Mutations in a helical minibinder against a Spirosoma DUF4347 domain-containing protein

This site asks a small binder to cover exposed hydrophobic side chains on strands and loops while satisfying the polar backbone and acidic residues around them. The target is a DUF4347 domain-containing protein from Spirosoma, possibly one domain of it. Structures are computed, not measured, and each mutation's effect is inferred from how a predictive model rates the interface.

Target sequence: MPQYVHVFDMTDSNLGSDRRQRVRNSGNANGIVPVIIEMYGMCNGIGQMVSDIQQRVASGQMRLLAIWGHGWSGGQLIAAGGDAQMGVNEGGAMWAHNLEQYRPSLQQLRPLFTANGRVELRGCQVASGEAGENFMIALARIVNKPVYAATDIQGGQAGLSWNPDQLWNGPLVVANPDGSLACSLYTSLAN

Starting binder sequence: MTKREKFIESFRKAMRDLVDRYEKEVEKLKKSGGSSSDYEKAYKIFIRNSKSLVRFFIRVEKNN

Structure prediction before any mutation:
Amino acid sequence: MPQYVHVFDMTDSNLGSDRRQRVRNSGNANGIVPVIIEMYGMCNGIGQMVSDIQQRVASGQMRLLAIWGHGWSGGQLIAAGGDAQMGVNEGGAMWAHNLEQYRPSLQQLRPLFTANGRVELRGCQVASGEAGENFMIALARIVNKPVYAATDIQGGQAGLSWNPDQLWNGPLVVANPDGSLACSLYTSLAN
Amino acid sequence: MTKREKFIESFRKAMRDLVDRYEKEVEKLKKSGGSSSDYEKAYKIFIRNSKSLVRFFIRVEKNN
């Protein structure tokens, strides 16, 4: 049975229970019980995330890995909260400059994915610009799965009435392991 | 189909989906009796999202 994994940077005060409840509501509407992983503090965030996923996910069963945290062009926080600055050795975020350092850890995710598995980076502006594009491709190559992220700021969607359970603000960039890029507007838990 | 052709097709689909999203939002506002401010917000979001999509398309095409 496919597993839908959501990793939340709990140190980000803007990712309160509302975001987790939206994930649960979307899962319930689709008959899915999501795997919720909560990341705390400034520990070895990338390594801890991989270890937590490995404990919760059966090999070949991960249809979705979604990471919720603050972001910027070419970076996604995992365990650093809303702090956009990180020490070199903290590993509380992924960005272009540290992906190679953490490749051995991140590659351990590869056997967990289903054939049609994907990664979603839910931070603001993660895919914006050339830096975002390069980061997305690098990560896609490491995990050997498509990576999705938005070019625009995420959140603050009050007043919108369209698809509340898979809400993205603005277009998505899709980066593939072969280095190709695509545009998208939606993702869905049911996919 | 080439990588470039696949990219262009994905852009066409994303633009169609964006227009469809905007139209559905306007229809919901009509049914719910939305204010002028609600319509203006929906339009501004559509325009912003369209610009973001076009900027991404242009940058990728310039690099090919």

The binder lays two helices across the site. Residues numbered up to 64 are the binder's, and all higher numbers are the target's. Each trial modifies, and is compared with, the best design so far, called the template.

Trial 1. Arg21Asp replaces a first-helix arginine that touches target Leu185 and Tyr186 and hydrogen-bonds to the Leu185 backbone. Predicted binding is higher, and the variant becomes the template. Asp21 hydrogen-bonds to target Trp162, which Lys24 and Glu25 now also reach. The shorter side chain probably lets the helix settle against this loop.

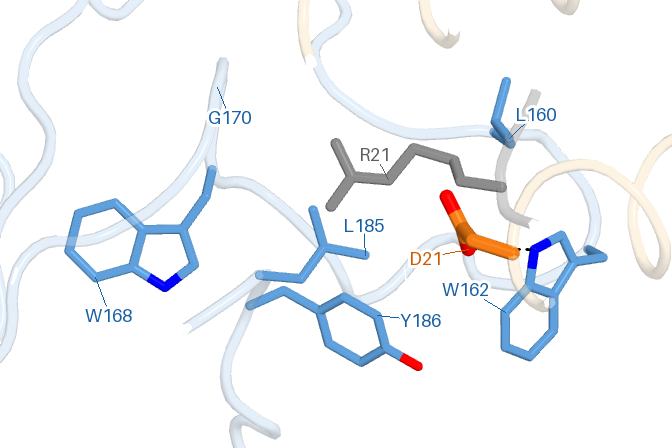
Arg21Asp near target Trp162, Leu185 and Tyr186, with the old side chain gray, the new one orange and target residues blue. These views use one predicted model apiece and draw its polar contacts as dashes; the text follows the consensus of the predictions, so the two can differ.

Trial 2. Phe7Met, Leu18Phe, Arg48Ala and Arg59Lys alter contacts with target Ala182 and Cys183, Leu185, Asn169, and Glu133, respectively. Modelled binding deteriorates sharply. The binder cannot be placed reliably, and no single mutation can be blamed.

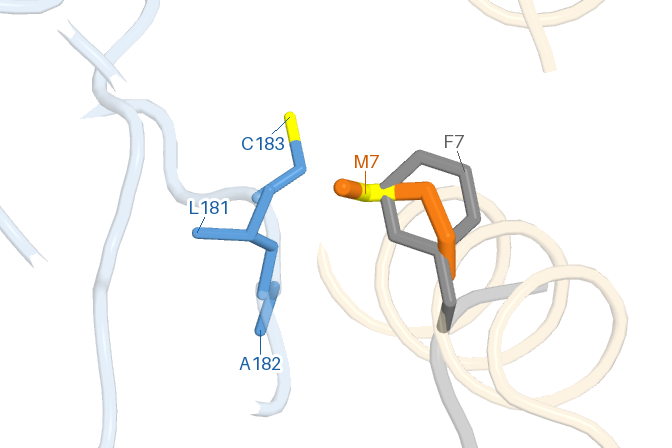
Phe7Met beside target Leu181, Ala182 and Cys183.

Trial 3. Glu25Lys reverses a charge that lies along target Leu160 to Trp162, hydrogen-bonding to Ser161 and the loop backbone. The prediction is a large regression from the template. Lys25 retains only contact with Trp162, and Asp21 and Lys28 each lose a bond to the loop. An amine presumably cannot replace a carboxylate that accepts backbone hydrogen bonds.

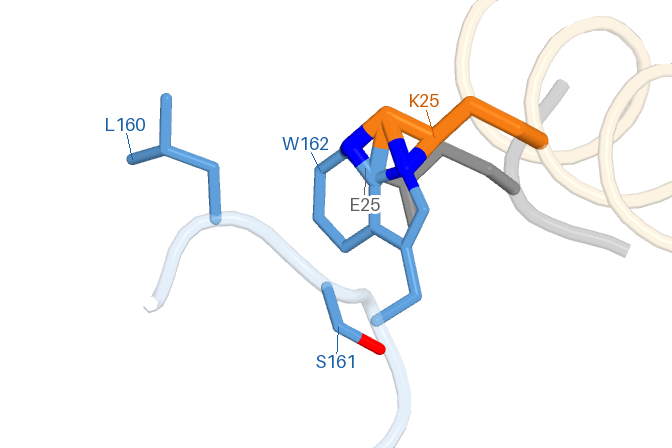
Glu25Lys beside target Leu160, Ser161 and Trp162.

Trial 4. Asp17Val, Glu25Gln, Leu29Asn and Arg48Tyr replace residues that touch target Leu185, bond to the Ser161 loop, graze Ser161 and bond to Asn169, respectively. Predicted binding is much lower. Tyr48 finds a hydrogen bond to target Asp152, but Gln25 makes none of the glutamate's bonds. That loss is a plausible cause, though not isolated here.

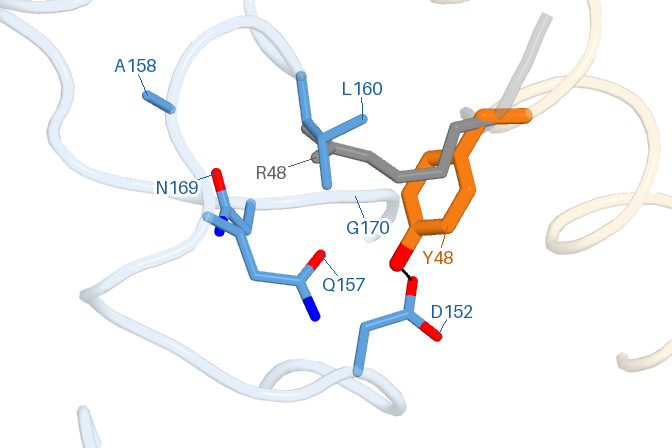
Arg48Tyr near target Asp152, Leu160 and Asn169.

Trial 5. Phe56Leu shrinks a second-helix residue resting against target Glu133, Val173 and Cys183. Computed binding remains comparable, and the template is retained. Leu56 touches only Val173, suggesting that the ring's wider reach is dispensable.

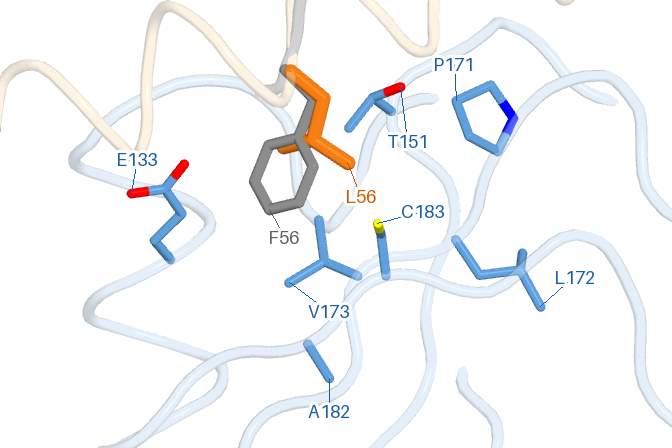
Phe56Leu near target Glu133, Val173 and Cys183.

Trial 6. Ile45Leu moves the branch point of a side chain that contacts target Leu160. The model predicts a regression from the template. Leu45 meets Trp162 instead, while Ala14 and Asp17 lose contact with target Cys183 to Leu185. The altered shape may shift how the binder sits.

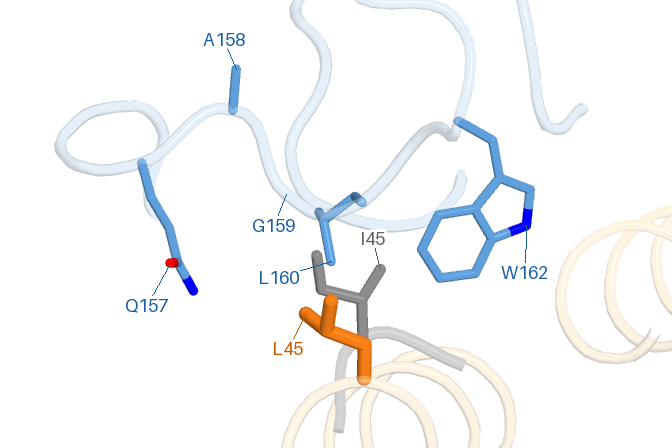
Ile45Leu near target Leu160 and Trp162.

Trial 7. Ser10Lys, Asp17Pro, Tyr22Phe and Lys24Glu replace a hydrogen bond donor to the target Cys183 backbone and residues touching Leu185, Leu160 (marginally) and Trp162. Expected binding is far lower. No dependable pose emerges. Proline may disrupt the helix and lysine may crowd the strand, but neither is tested alone.

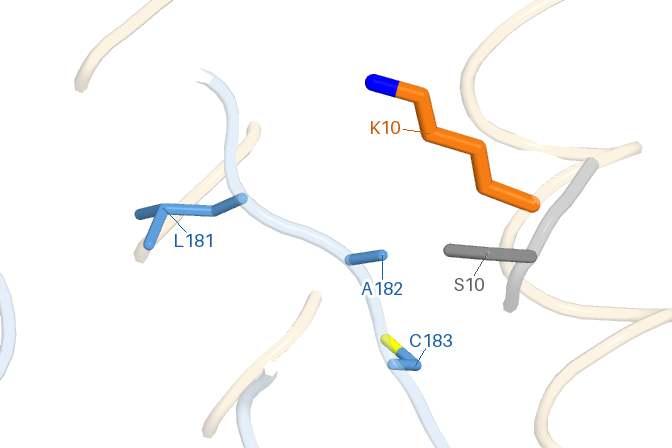
Ser10Lys laid onto the template's pose, beside target Leu181, Ala182 and Cys183.

Trial 8. Arg59Asp changes a residue that touches target Gly129 and Glu130 and forms a salt bridge with Glu133. Modelled binding remains comparable, so Arg59 stays. Asp59 puts like charges close together without evident cost, which suggests that this salt bridge contributes little.

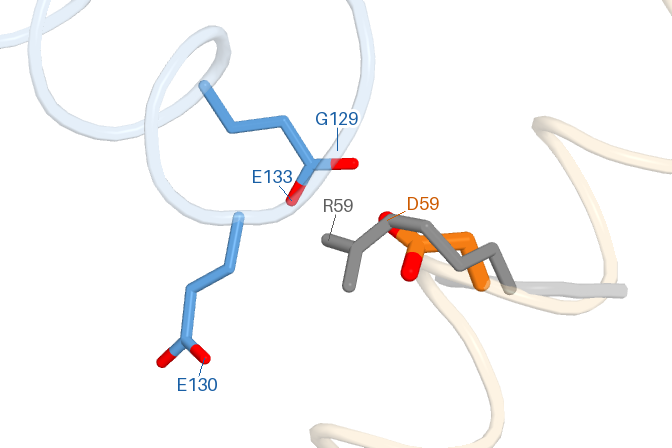
Arg59Asp near target Gly129, Glu130 and Glu133.

Trial 9. Glu25Ile puts a hydrocarbon in place of the carboxylate bonded to target Ser161 and Trp162. The predicted result falls far behind the template. Ile25 touches Trp162, as Tyr22 and Ile45 now do, but cannot hydrogen-bond through its side chain. Extra nonpolar contact apparently does not replace the polar network.

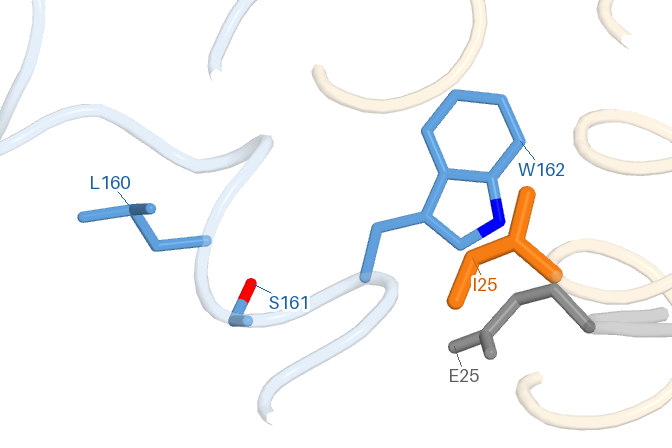
Glu25Ile beside target Leu160, Ser161 and Trp162.

Trial 10. Ser10Lys and Phe11Val alter residues against target Cys183, while Glu25Gln and Lys41Arg alter those at the Ser161 loop and Gln157. Predicted binding is much lower. The model finds no convincing arrangement. Ser10Lys and Glu25Gln each appear in an earlier poor variant, but their separate effects are unknown.

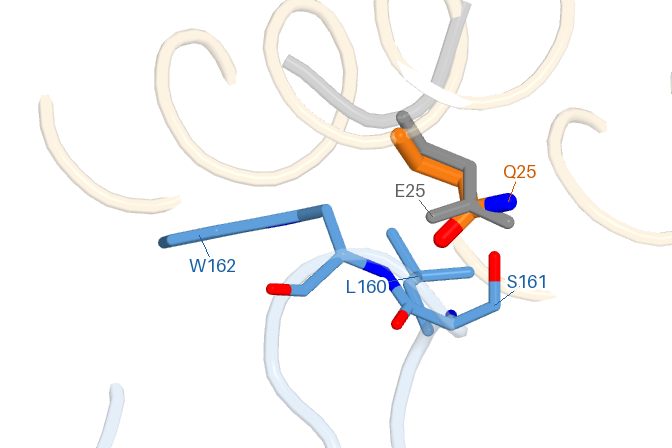
Glu25Gln laid onto the template's pose, beside target Leu160, Ser161 and Trp162.

Trial 11. Glu25Asp and Lys28Ala shorten two residues hydrogen-bonded to target Ser161, Ile45Ser replaces a contact with Leu160, and Arg59Lys changes the partner of Glu133. Computed binding deteriorates greatly. Lys59 keeps the salt bridge, but Asp25 and Ala28 make no bonds to the loop and Ser45 loses steady contact. Aspartate may be too short here, although the other mutations confound that reading.

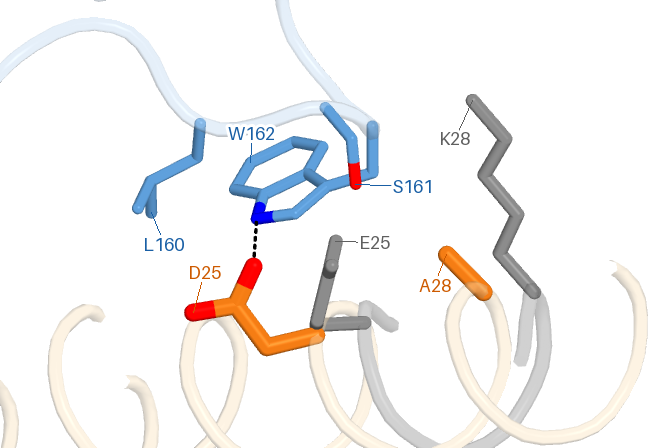
Glu25Asp and Lys28Ala beside target Leu160, Ser161 and Trp162.

Trial 12. Lys6Tyr and Asn63Arg replace residues with no steady target contact. Alongside them, Asn49Arg replaces a neighbor of target Gly170, and Phe56Ile the ring against Glu133, Val173 and Cys183. The prediction is an improvement, and all four mutations enter the template. Tyr6 lies along target Ser180 to Ala182 and hydrogen-bonds to Asn176, Arg49 reaches Leu185, and Ile56 meets Thr151, Pro171 and Val173. Arg63 forms a salt bridge with Glu133 and a hydrogen bond to Asn134. The broader interface may explain the gain, which cannot be assigned to one mutation.

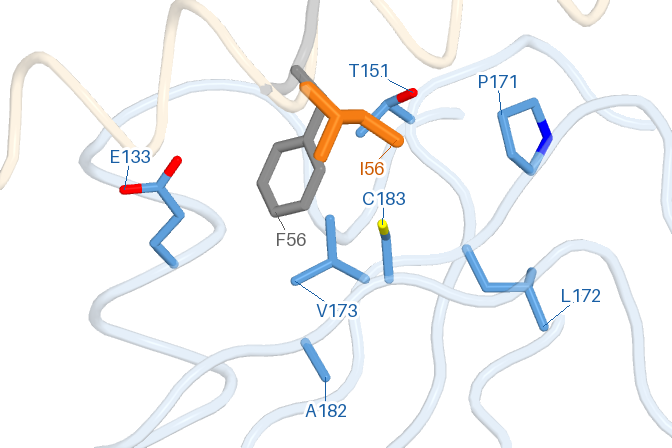
Phe56Ile near target Thr151, Pro171 and Val173.

Trial 13. Lys24Glu, Arg48Glu, Arg49Phe and Arg63Lys alter contacts with target Trp162, Asn169, Leu185, and Glu133 and Asn134, respectively. Expected binding is lower. Neither new glutamate holds a target contact, and Lys63 keeps the salt bridge but not the Asn134 bond. These losses may outweigh the added contact of Phe49 with Gly170 and Pro171.

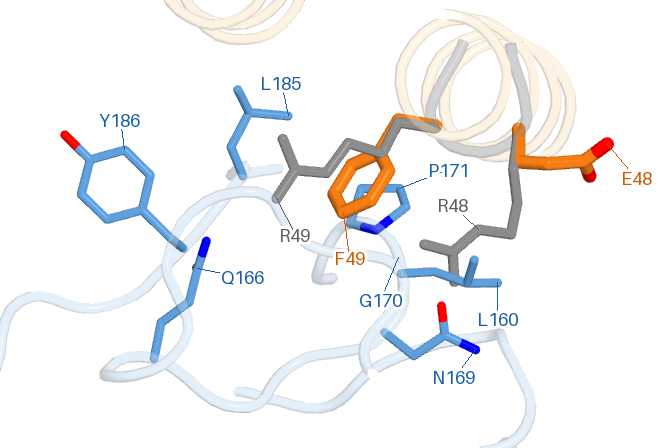
Arg49Phe and Arg48Glu near target Asn169, Gly170, Pro171 and Leu185.

Trial 14. Tyr6Arg replaces the ring that covers target Ser180 to Ala182 and bonds to Asn176. Modelled binding remains comparable, and Tyr6 is kept. Arg6 forms a salt bridge with target Asp178 and a hydrogen bond to Ser180, apparently an even exchange.

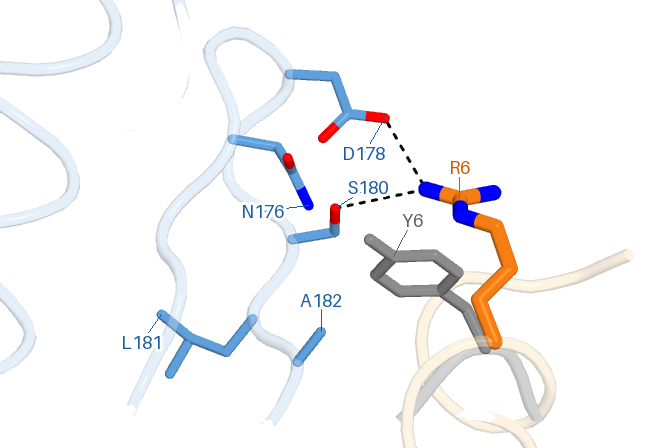
Tyr6Arg near target Asn176, Asp178 and Ser180.

Trial 15. Tyr22Leu changes a residue that only grazes target Leu160. The prediction shows essentially no change, and the template stands. Leu22 is equally marginal, consistent with a minor role at the interface.

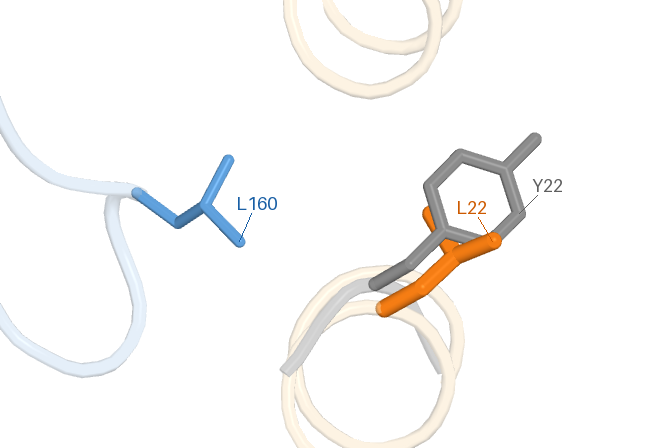
Tyr22Leu near target Leu160.

Trial 16. Tyr6Gln, Arg49Gln, Arg59Gln and Val60Lys alter contacts with target Asn176 and Ser180 to Ala182, Leu185, Glu133, and Leu181, respectively. Predicted binding is lower. Gln6 has no steady partner, Gln49 trades Leu185 for Gly170, Gln59 lacks the salt bridge, and Lys60 sets a charge beside Leu181. Since position 59 tolerates aspartate in trial 8, the other mutations are likelier causes.

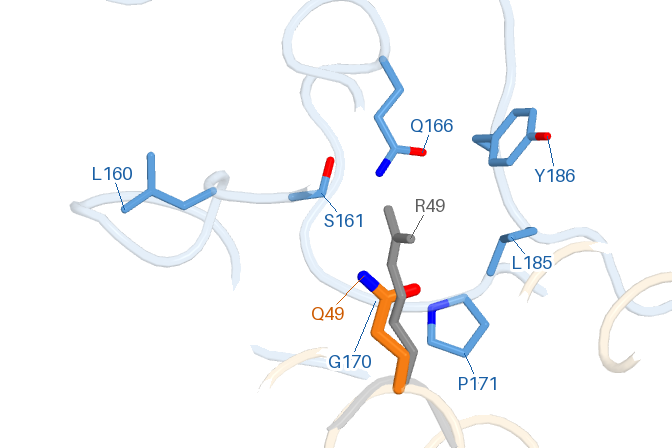
Arg49Gln near target Gly170, Pro171 and Leu185.

Trial 17. Phe7Tyr and Asp17Val alter contacts with target Ala182, Cys183 and Leu185. They accompany Asp21Tyr and Lys28Met, which replace residues hydrogen-bonded to Trp162 and Tyr186, and to Ser161. Computed binding deteriorates. Val17 keeps its contact and Tyr21 bonds to target Asn163, but Tyr7 only skims the strand and Met28 leaves the loop. Looser contact in both regions may be responsible.

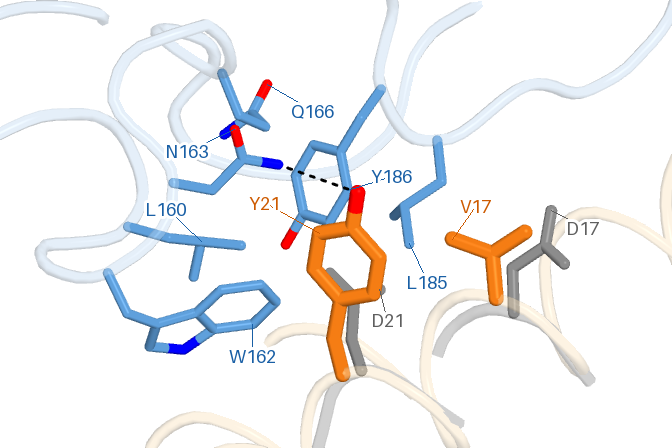
Asp21Tyr and Asp17Val near target Trp162, Asn163, Leu185 and Tyr186.

The best design is that of trial 12, carrying Lys6Tyr, Arg21Asp, Asn49Arg, Phe56Ile and Asn63Arg. Its interface is modelled with confidence, and its predicted binding far exceeds that of the starting binder.

Final binder sequence: MTKREYFIESFRKAMRDLVDDYEKEVEKLKKSGGSSSDYEKAYKIFIRRSKSLVRIFIRVEKRN

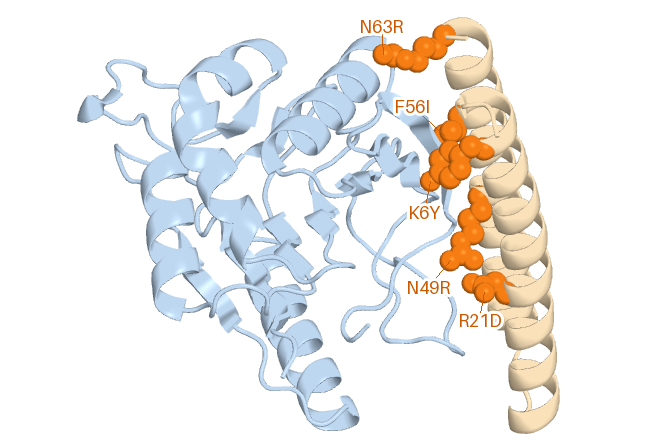
The final complex, with the target pale blue, the binder pale orange and side chains that differ from the start as orange spheres.

The predictions favor a polar grip on the target's Leu160 to Trp162 loop. Glu25 is central, with a carboxylate long enough to bond to the backbone. It is supported by a short acid at position 21, Lys28 at target Ser161, and isoleucine rather than leucine at 45.

Along the target's Ser180 to Leu185 stretch, the favored design keeps hydrophobic Phe7, Phe11, Leu18 and Leu53 and a small hydrogen bond donor at 10, though none is tested alone. Position 6 suits tyrosine or arginine, and 56 accepts different hydrophobic side chains against target Val173. Arg49 and Arg63 extend the interface, with support only from combined mutations, while positions 22 and 59 appear tolerant.

Above all, the predictions argue against replacing Glu25. On weaker evidence, they also disfavor lysine at 10, proline within the first helix and acids at 24 and 48.